How can a small protein grip a surface where hydrophobic side chains lie among carboxylates that are costly to pull away from water? That was the problem posed by this site on TsaE, a tRNA threonylcarbamoyladenosine biosynthesis protein from a Spirochaetales bacterium.

Here is the target: MTTEILPDLKALRNFGKRFAKGLAPGAIVLLDGPLGSGKTTLCQILAQELGVAELLSSPSYALIQEYSGRCPVFHMDLYRLGGEEEFELIGGPEYLDCGGICLIEWGQRLGRSFWGPEVLTIELDFQERGRIVRWQGARP

And here is the starting design, a 63-residue minibinder: EKKEYLFPVFDNVNGKPVKVAIVPIKATREEMRKLRKLMRKLKKQGFSVEELIELLREIAEAR

Structure prediction before any mutation:
């Protein structure tokens, strides 16, 4: 786990840009943290750096949204997921396996053992001034 | 217990995965795990995406 303090939005954007440069097709990125910590904002930054032109929508009911960048980008918000079987019912494993880049909020809904060691993790949290990010996994 | 699973199928178009079909399949969870393994194996063996979709649709129709 590597830790970085992000005092403002500019720092979050610069972190996202650096992190995105290390993303290869097939990468799975888990974004964890409390509500309001910046997970969705970071997803927006990552998607933009991957060439996605549109703003990511807030998926109140949709679990998986698809975007086009330099490769397909799948934004998943699993907050409402009932469990692993529901993920399987909607074809989730095929999205993970197809070679696009997956940006996943609330991945813990699938349980710790579901995710393999190859996934990239980003944990955001509040700090007195701004955010703190902890991350692990390969990047350039 | 059988449920309706959505199986998205991706093809490589211009070096990028593109979703080209979604096949609904009525199956048990265990049957779907076996089907996923079979589909990965056939793709590695060089079967075309069209052949894979045809197989999936035949499986779905038979159920």
């Amino acid at each position: 786990m590597t830790t970085e303090i992000l005092p403002d939005l500019k720092a979050l954007r610069n972190f996202g840009k650096r992190f995105a440069k290390g993303l290869a097709p097939g990468a799975i990125v888990l974004l964890d943290g409390p509500l309001g910590s910046g997970k969705t904002t970071l997803c927006q930054i990552l998607a933009q750096e991957l060439g996605v032109a549109e703003l990511l929508s807030s998926p109140s009911y949709a679990l998986i949204q698809e975007y086009s960048g330099r490769c397909p980008v799948f934004h998943m918000d699993l907050y409402r997921l009932g469990g692993e079987e529901e993920f399987e019912l909607i074809g989730g494993p095929e999205y993970l396996d197809c070679g696009g880049i997956c940006l996943i909020e609330w991945g813990q809904r699938l349980g710790r053992s579901f995710w393999g060691p190859e996934v990239l993790t980003i944990e955001l949290d509040f700090q007195e001034r701004g955010r703190i990010v902890r991350w692990q996994g390969a990047r350039p | 217990e059988k449920k309706e699973y959505l199986f998205p199928v991706f093809d490589n178009v211009n070096g990028k995965p593109v979703k080209v079909a979604i096949v609904p399949i009525k199956a048990t969870r265990e049957e779907m795990r076996k089907l996923r393994k079979l589909m990965r194996k056939l793709k590695k063996q060089g079967f075309s995406v069209e052949e894979l979709i045809e197989l999936l649709r035949e499986i779905a129709e038979a159920r």

Every structure and outcome you will meet was computed, and none was measured.

In the starting model, the binder's first strand lay along the target, with Leu6 making backbone hydrogen bonds to target Leu89 and Gly91. Its second strand reached target Glu66 and Pro72, and its first helix faced the target's Glu84, Glu88, Glu94 and Asp97. Each mutant was made from, and compared with, the best design so far, which I'll call the template.

## Mutant 1: position 29

Histidine in place of binder Arg29 likely disfavored complex formation. From the first helix, the arginine had formed salt bridges with target Glu84 and Glu88 and rested against Glu85. Histidine, shorter and mostly uncharged, managed only a hydrogen bond to Glu88, so the lost charge pairing probably explained the cost. The template stayed.

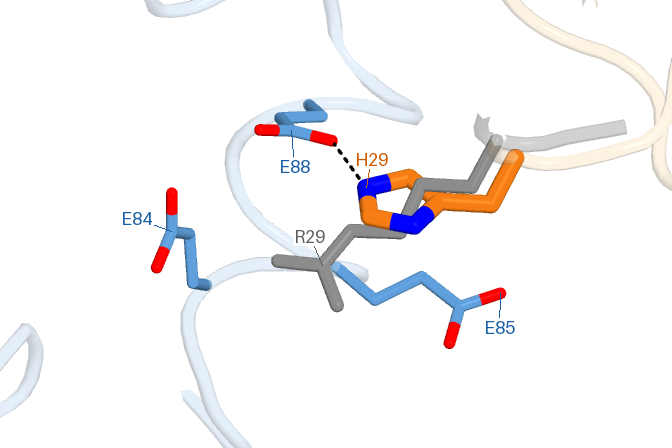
Histidine (orange) in place of binder Arg29 (gray), with target Glu84, Glu85 and Glu88 (blue). Only one of the repeated predictions is pictured each time, with dashes for its possible hydrogen bonds; only those that persist from model to model count as bonds in the text.

## Mutant 2: positions 5 and 7

With glutamine in place of both Tyr5 and Phe7 on the binder's first strand, the predicted effect on binding was strongly negative. Tyr5 had lain against target Glu88 and Leu89, and Phe7 against Glu94. The mutant could not be placed reliably and was dropped. Flexible amides may have replaced the rings' packing poorly, though neither change could be blamed alone.

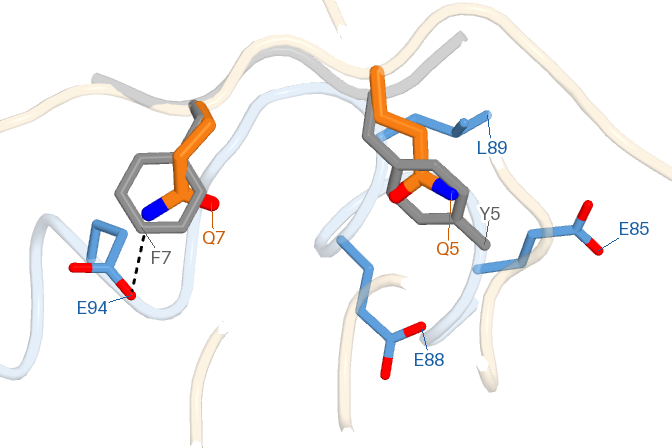
Glutamines in place of binder Tyr5 and Phe7, with target Glu85, Glu88, Leu89 and Glu94.

## Mutant 3: position 10

Threonine in place of binder Phe10 was predicted to be unfavorable for binding. The ring had nestled among target Phe74, Glu94, Tyr95 and Cys98. In the mutant the binder shifted, bringing Thr10 and Asn12 against target Pro72. Binder Pro17 left target Cys98 and Gly99, and binder Lys19 lost its hydrogen bond to target Tyr95. Threonine was presumably too small and polar for this patch, and Phe10 stayed.

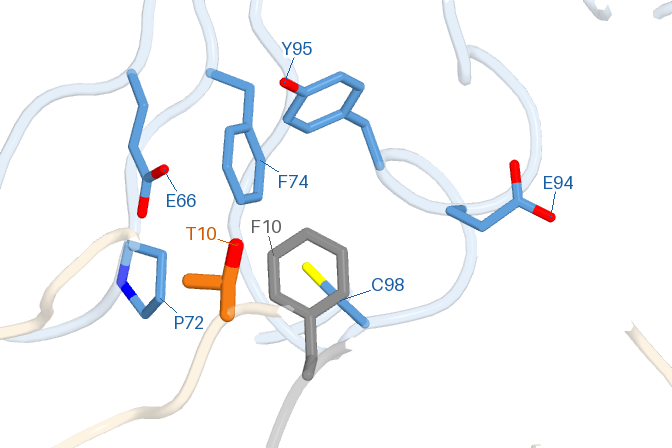
Threonine in place of binder Phe10, with target Pro72, Phe74, Glu94, Tyr95 and Cys98.

## Mutant 4: position 36

Glutamine in place of binder Arg36 appeared detrimental to binding in the model. This first-helix arginine had hydrogen-bonded to the backbone of target Glu88, lain across Pro93 and Glu94, and formed a salt bridge with Glu94. Glutamine only grazed Pro93 and Glu94, suggesting that reach, charge or both mattered. The template kept its arginine.

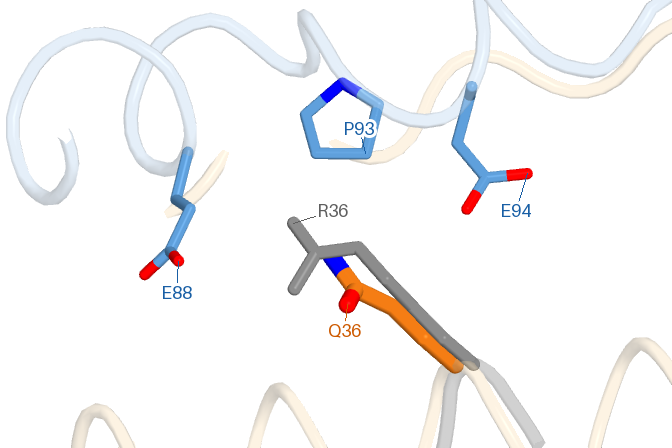
Glutamine in place of binder Arg36, with target Glu88, Pro93 and Glu94.

## Mutant 5: position 40

Glutamate in place of binder Arg40 was predicted to weaken binding sharply. One helical turn beyond Arg36, this arginine had formed a salt bridge with target Asp97. With the charge reversed, the binder found no dependable placement, plausibly because one carboxylate now repelled another. The change was discarded.

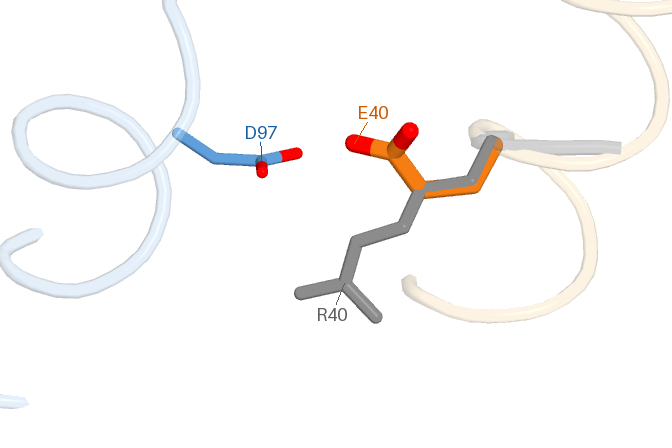
Glutamate in place of binder Arg40, laid onto the template's pose, with target Asp97.

## Mutant 6: position 39

For isoleucine in place of binder Met39, the computed verdict was favorable. Neither side chain made steady contact with the target from this spot on the first helix, so the contacts did not explain the gain. Ile39 became part of the template.

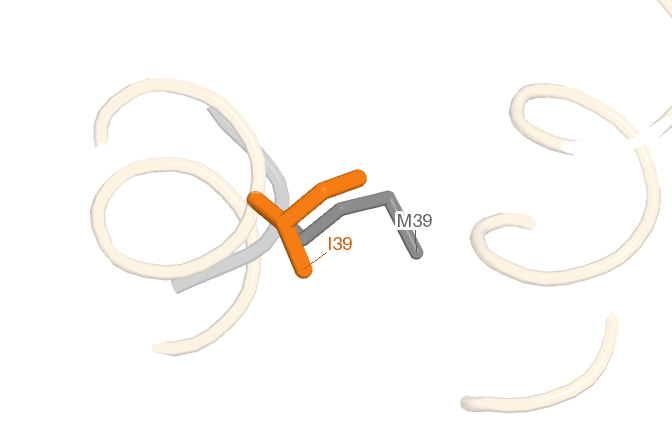
Isoleucine in place of binder Met39, with no target residue close enough to draw.

## Mutant 7: positions 5 and 36

Isoleucine in place of binder Tyr5, with serine in place of Arg36, likely disfavored complex formation by a wide margin. In this template, Tyr5 hydrogen-bonded to target Glu85 besides touching Glu88 and Leu89, while Arg36 still paired with target Glu94. No trustworthy arrangement emerged for the mutant, which was dropped. Shortening either side chain could have contributed.

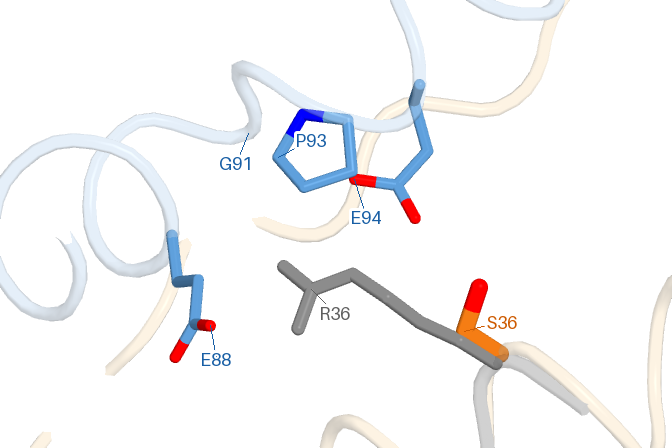
Serine in place of binder Arg36, laid onto the template's pose, with target Glu88, Gly91, Pro93 and Glu94.

## Mutant 8: position 36

The predicted effect of threonine in place of binder Arg36 was strongly negative. The binder sat differently, with threonine touching target Leu89 and Ile90 and hydrogen-bonding to the Leu89 backbone. Those contacts apparently could not make up for arginine's hold on target Glu88, Pro93 and Glu94. Here a change at this position alone sufficed for a large loss, and Arg36 stayed.

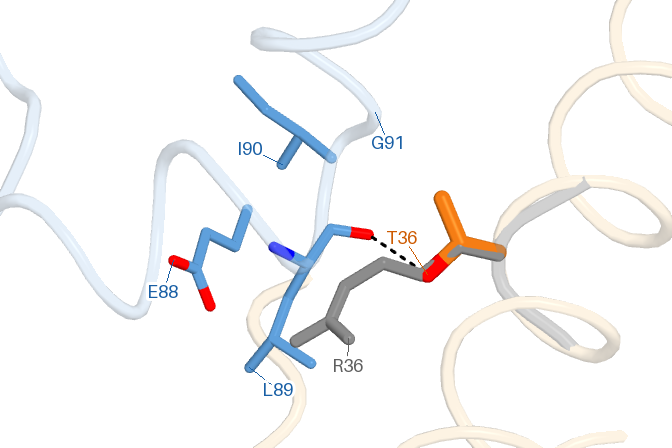
Threonine in place of binder Arg36, with the old binder laid onto the new pose beside target Glu88, Leu89, Ile90 and Gly91.

## Mutant 9: position 40

Lysine in place of binder Arg40 was about neutral for predicted binding. In this template the arginine only brushed target Asp97, and lysine did likewise. If you recall the glutamate mutant, this suggested that the sign of the charge mattered more than a precise salt bridge. Arg40 was retained.

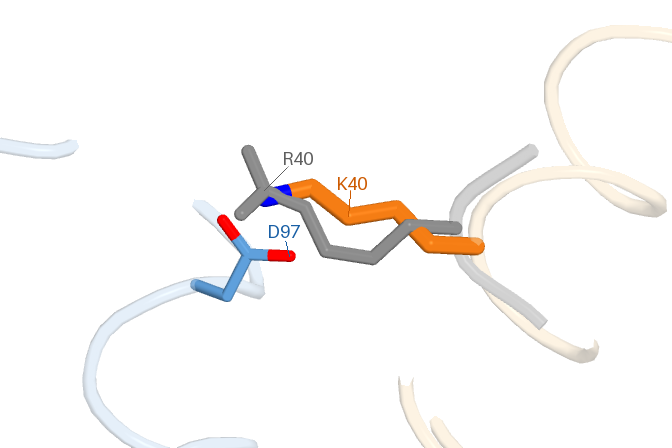
Lysine in place of binder Arg40, with target Asp97.

## Mutant 10: positions 13 and 63

Isoleucine in place of binder Val13, with asparagine in place of Arg63, appeared beneficial to binding in the model. Position 13 lay on the first strand and position 63 at the chain's end, and neither engaged the target steadily before or after. The contacts offered no explanation and the credit could not be divided, but both changes entered the template.

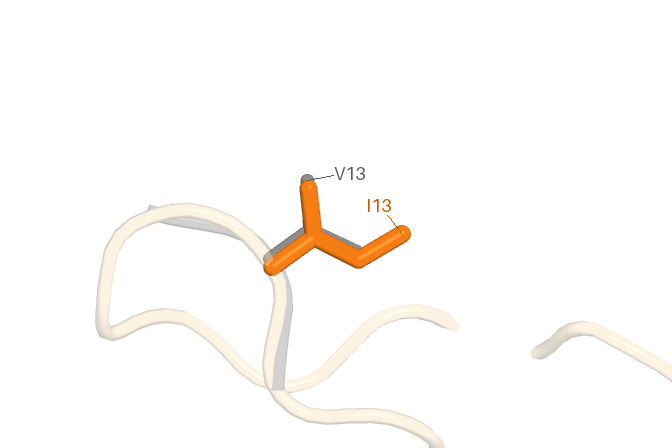
Isoleucine in place of binder Val13, with no target residue near enough to show.

## Mutant 11: positions 5 and 36

Asparagine in place of binder Tyr5, with glutamate in place of Arg36, greatly weakened predicted binding. Tyr5 had covered target Glu88 and Leu89, and Arg36 had met target Pro93 and Glu94. The mutant's position on the target was uncertain, and it was set aside. An acid facing Glu94 was a plausible liability, although its cost could not be separated from losing the ring.

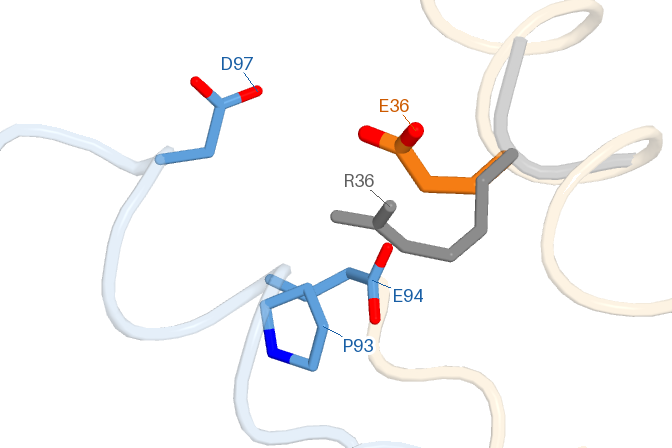
Glutamate in place of binder Arg36, laid onto the template's pose, with target Pro93, Glu94 and Asp97.

## Mutant 12: position 5

For phenylalanine in place of binder Tyr5, the prediction was essentially no effect. The ring rested on target Glu88 and Leu89 with or without its hydroxyl, so packing was probably the tyrosine's main contribution. The template kept Tyr5.

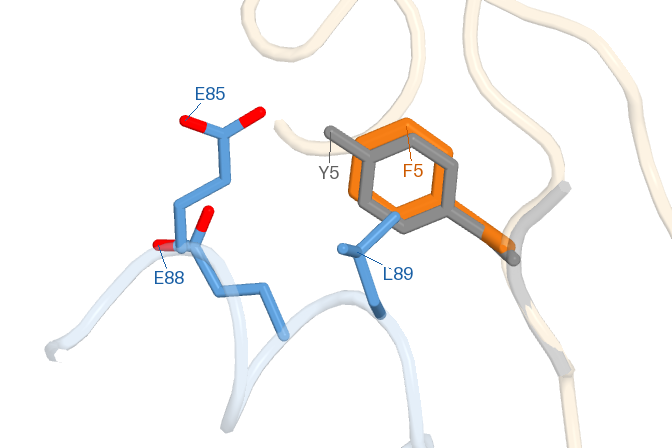
Phenylalanine in place of binder Tyr5, with target Glu85, Glu88 and Leu89.

## Mutant 13: position 16

Tyrosine in place of binder Lys16 likely favored complex formation. From the second strand, lysine had offered a hydrogen bond to the backbone of target Arg70. Tyrosine bonded to the backbone of Gly69 instead and settled against Arg70, Cys71 and Pro72. A broad ring seemed to suit this target loop, adding packing while keeping a polar link. Tyr16 joined the template.

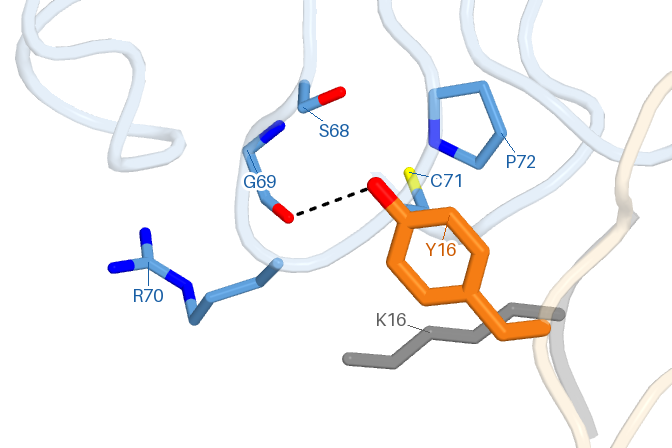
Tyrosine in place of binder Lys16, with target Gly69, Arg70, Cys71 and Pro72.

## Mutant 14: positions 16 and 57

With arginine in place of binder Tyr16 and glutamate in place of Arg57, the computed effect on binding was negative. Arg16 lacked the bond to target Gly69 and merely skimmed Arg70, Cys71 and Pro72, while binder Tyr5 lost a hydrogen bond to target Glu85. Position 57, on the second helix, had no lasting target contact either way. That made the missing ring the likelier cause, though an unproven one. Neither change was kept.

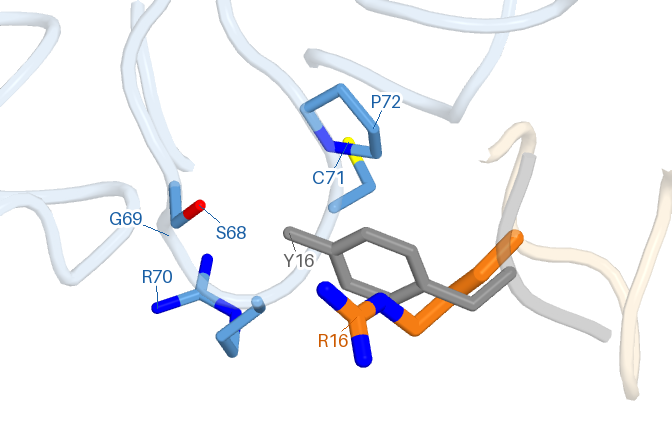
Arginine in place of binder Tyr16, with target Gly69, Arg70, Cys71 and Pro72.

## Mutant 15: position 48

Proline in place of binder Ser48 was predicted to be favorable for binding. Neither residue touched the target consistently from this loop, so the contacts gave no reason. Proline restricts the backbone and might have steadied the fold, but that is conjecture. Pro48 was carried forward.

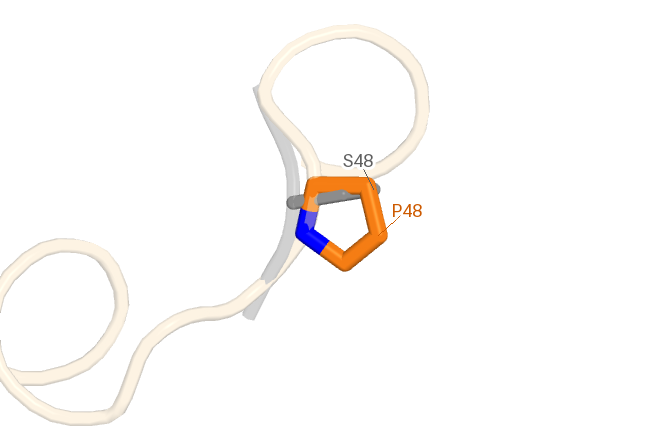
Proline in place of binder Ser48, with no target residue within drawing range.

## Mutant 16: position 7

Leucine in place of binder Phe7 appeared inconsequential for modelled binding. Leucine leaned on target Glu94 as the ring had, suggesting that aromaticity was dispensable here. Notice that binder Arg33 also lost its salt bridges to target Glu84 and Glu88, with no evident net cost. Phe7 remained in the template.

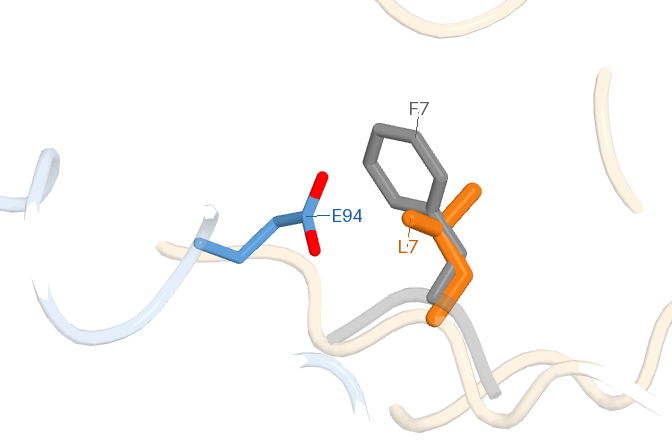
Leucine in place of binder Phe7, with target Glu94.

## Mutant 17: positions 29 and 36

Glutamine in place of binder Arg29, with valine in place of Arg36, was predicted to weaken binding severely. The arginines' salt bridges to target Glu84, Glu88 and Glu94 vanished. Both new residues touched target Leu89, and the glutamine hydrogen-bonded to Glu85, while binder Lys3 lost its hold on those same residues. New packing by binder Phe7, Lys19 and Met32 apparently could not replace the charge pairing, and the template stood.

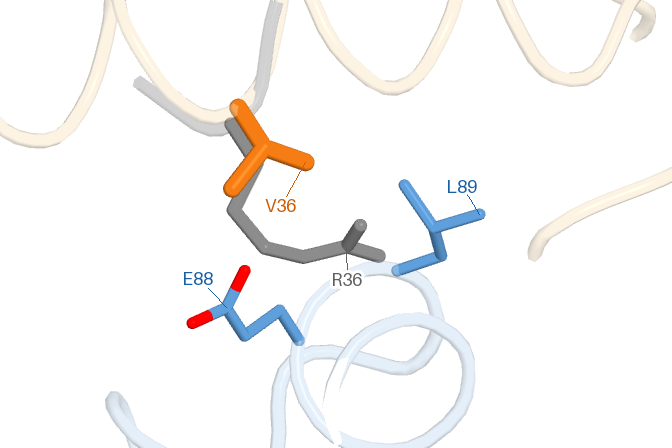
Valine in place of binder Arg36, with the old binder laid onto the new pose beside target Glu88 and Leu89.

## Mutant 18: position 29

For glutamate in place of binder Arg29, the computed verdict was unfavorable. Where arginine had paired with target Glu84 and Glu88, a negative charge now sat near Glu88, and binder Arg33 lost its bridges to those acids too. Like the histidine mutant, this pointed to a preference for positive charge here. Arg29 stayed.

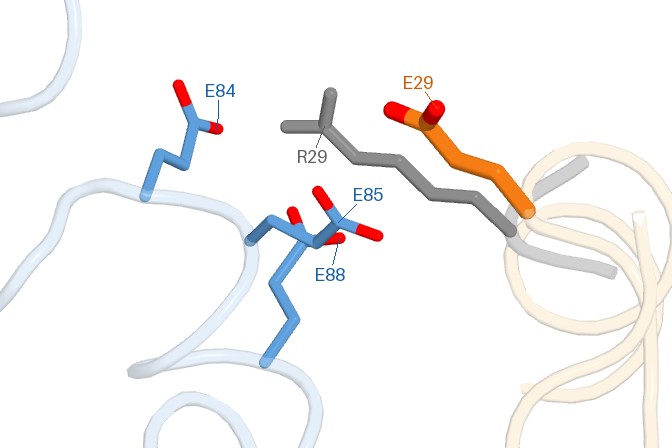
Glutamate in place of binder Arg29, with target Glu84, Glu85 and Glu88.

## Mutant 19: position 4

Proline in place of binder Glu4 likely left complex formation about unaffected. Both residues made only glancing contact with target Leu89. Proline often disrupts strands, but was perhaps tolerated so near the start of the chain. The change was not adopted.

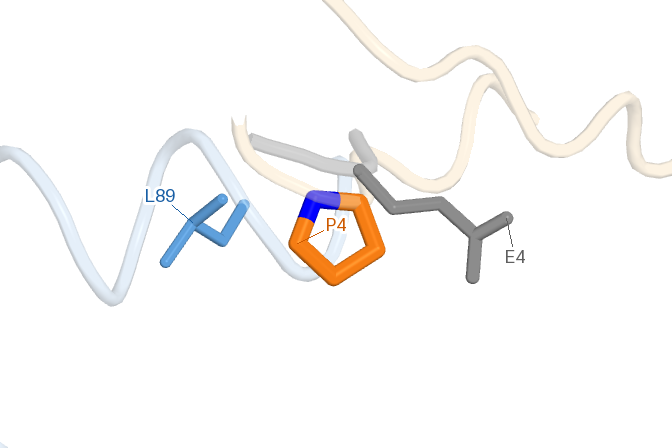
Proline in place of binder Glu4, with target Leu89.

## What the predictions favored

The best design was the template left by mutant 15, carrying Ile13, Tyr16, Ile39, Pro48 and Asn63. It was predicted to bind far better than the start, with a confidently modelled interface.

Here is its sequence: EKKEYLFPVFDNINGYPVKVAIVPIKATREEMRKLRKLIRKLKKQGFPVEELIELLREIAEAN

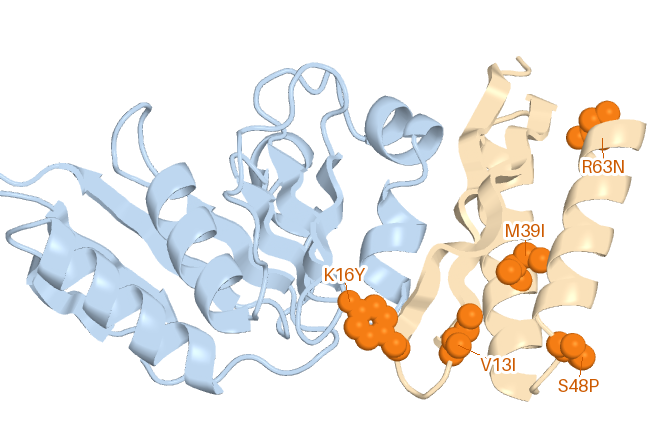
The final complex, with the target pale blue, the binder pale orange and side chains that differ from the start as orange spheres.

So what did this target want? The predictions favored a binder strand hydrogen-bonded through Leu6 to the target backbone, with a large ring at position 10 against the patch around target Phe74 and Tyr95. Tyrosine or phenylalanine served at binder position 5, and phenylalanine or leucine at 7. Tyrosine at 16 was preferred against the target loop ending at Pro72. The other retained changes came with gains that direct contacts did not explain.

Around that core, the predictions favored long, positive side chains facing the target's acids: arginine at binder positions 29 and 36, and arginine or lysine at 40. Binder Lys3 and Lys19 also formed salt bridges, though neither was varied. What the predictions discouraged was putting acids on that face of the helix, trading Arg29 or Arg36 for shorter neutral residues, or replacing the interface rings with small polar side chains.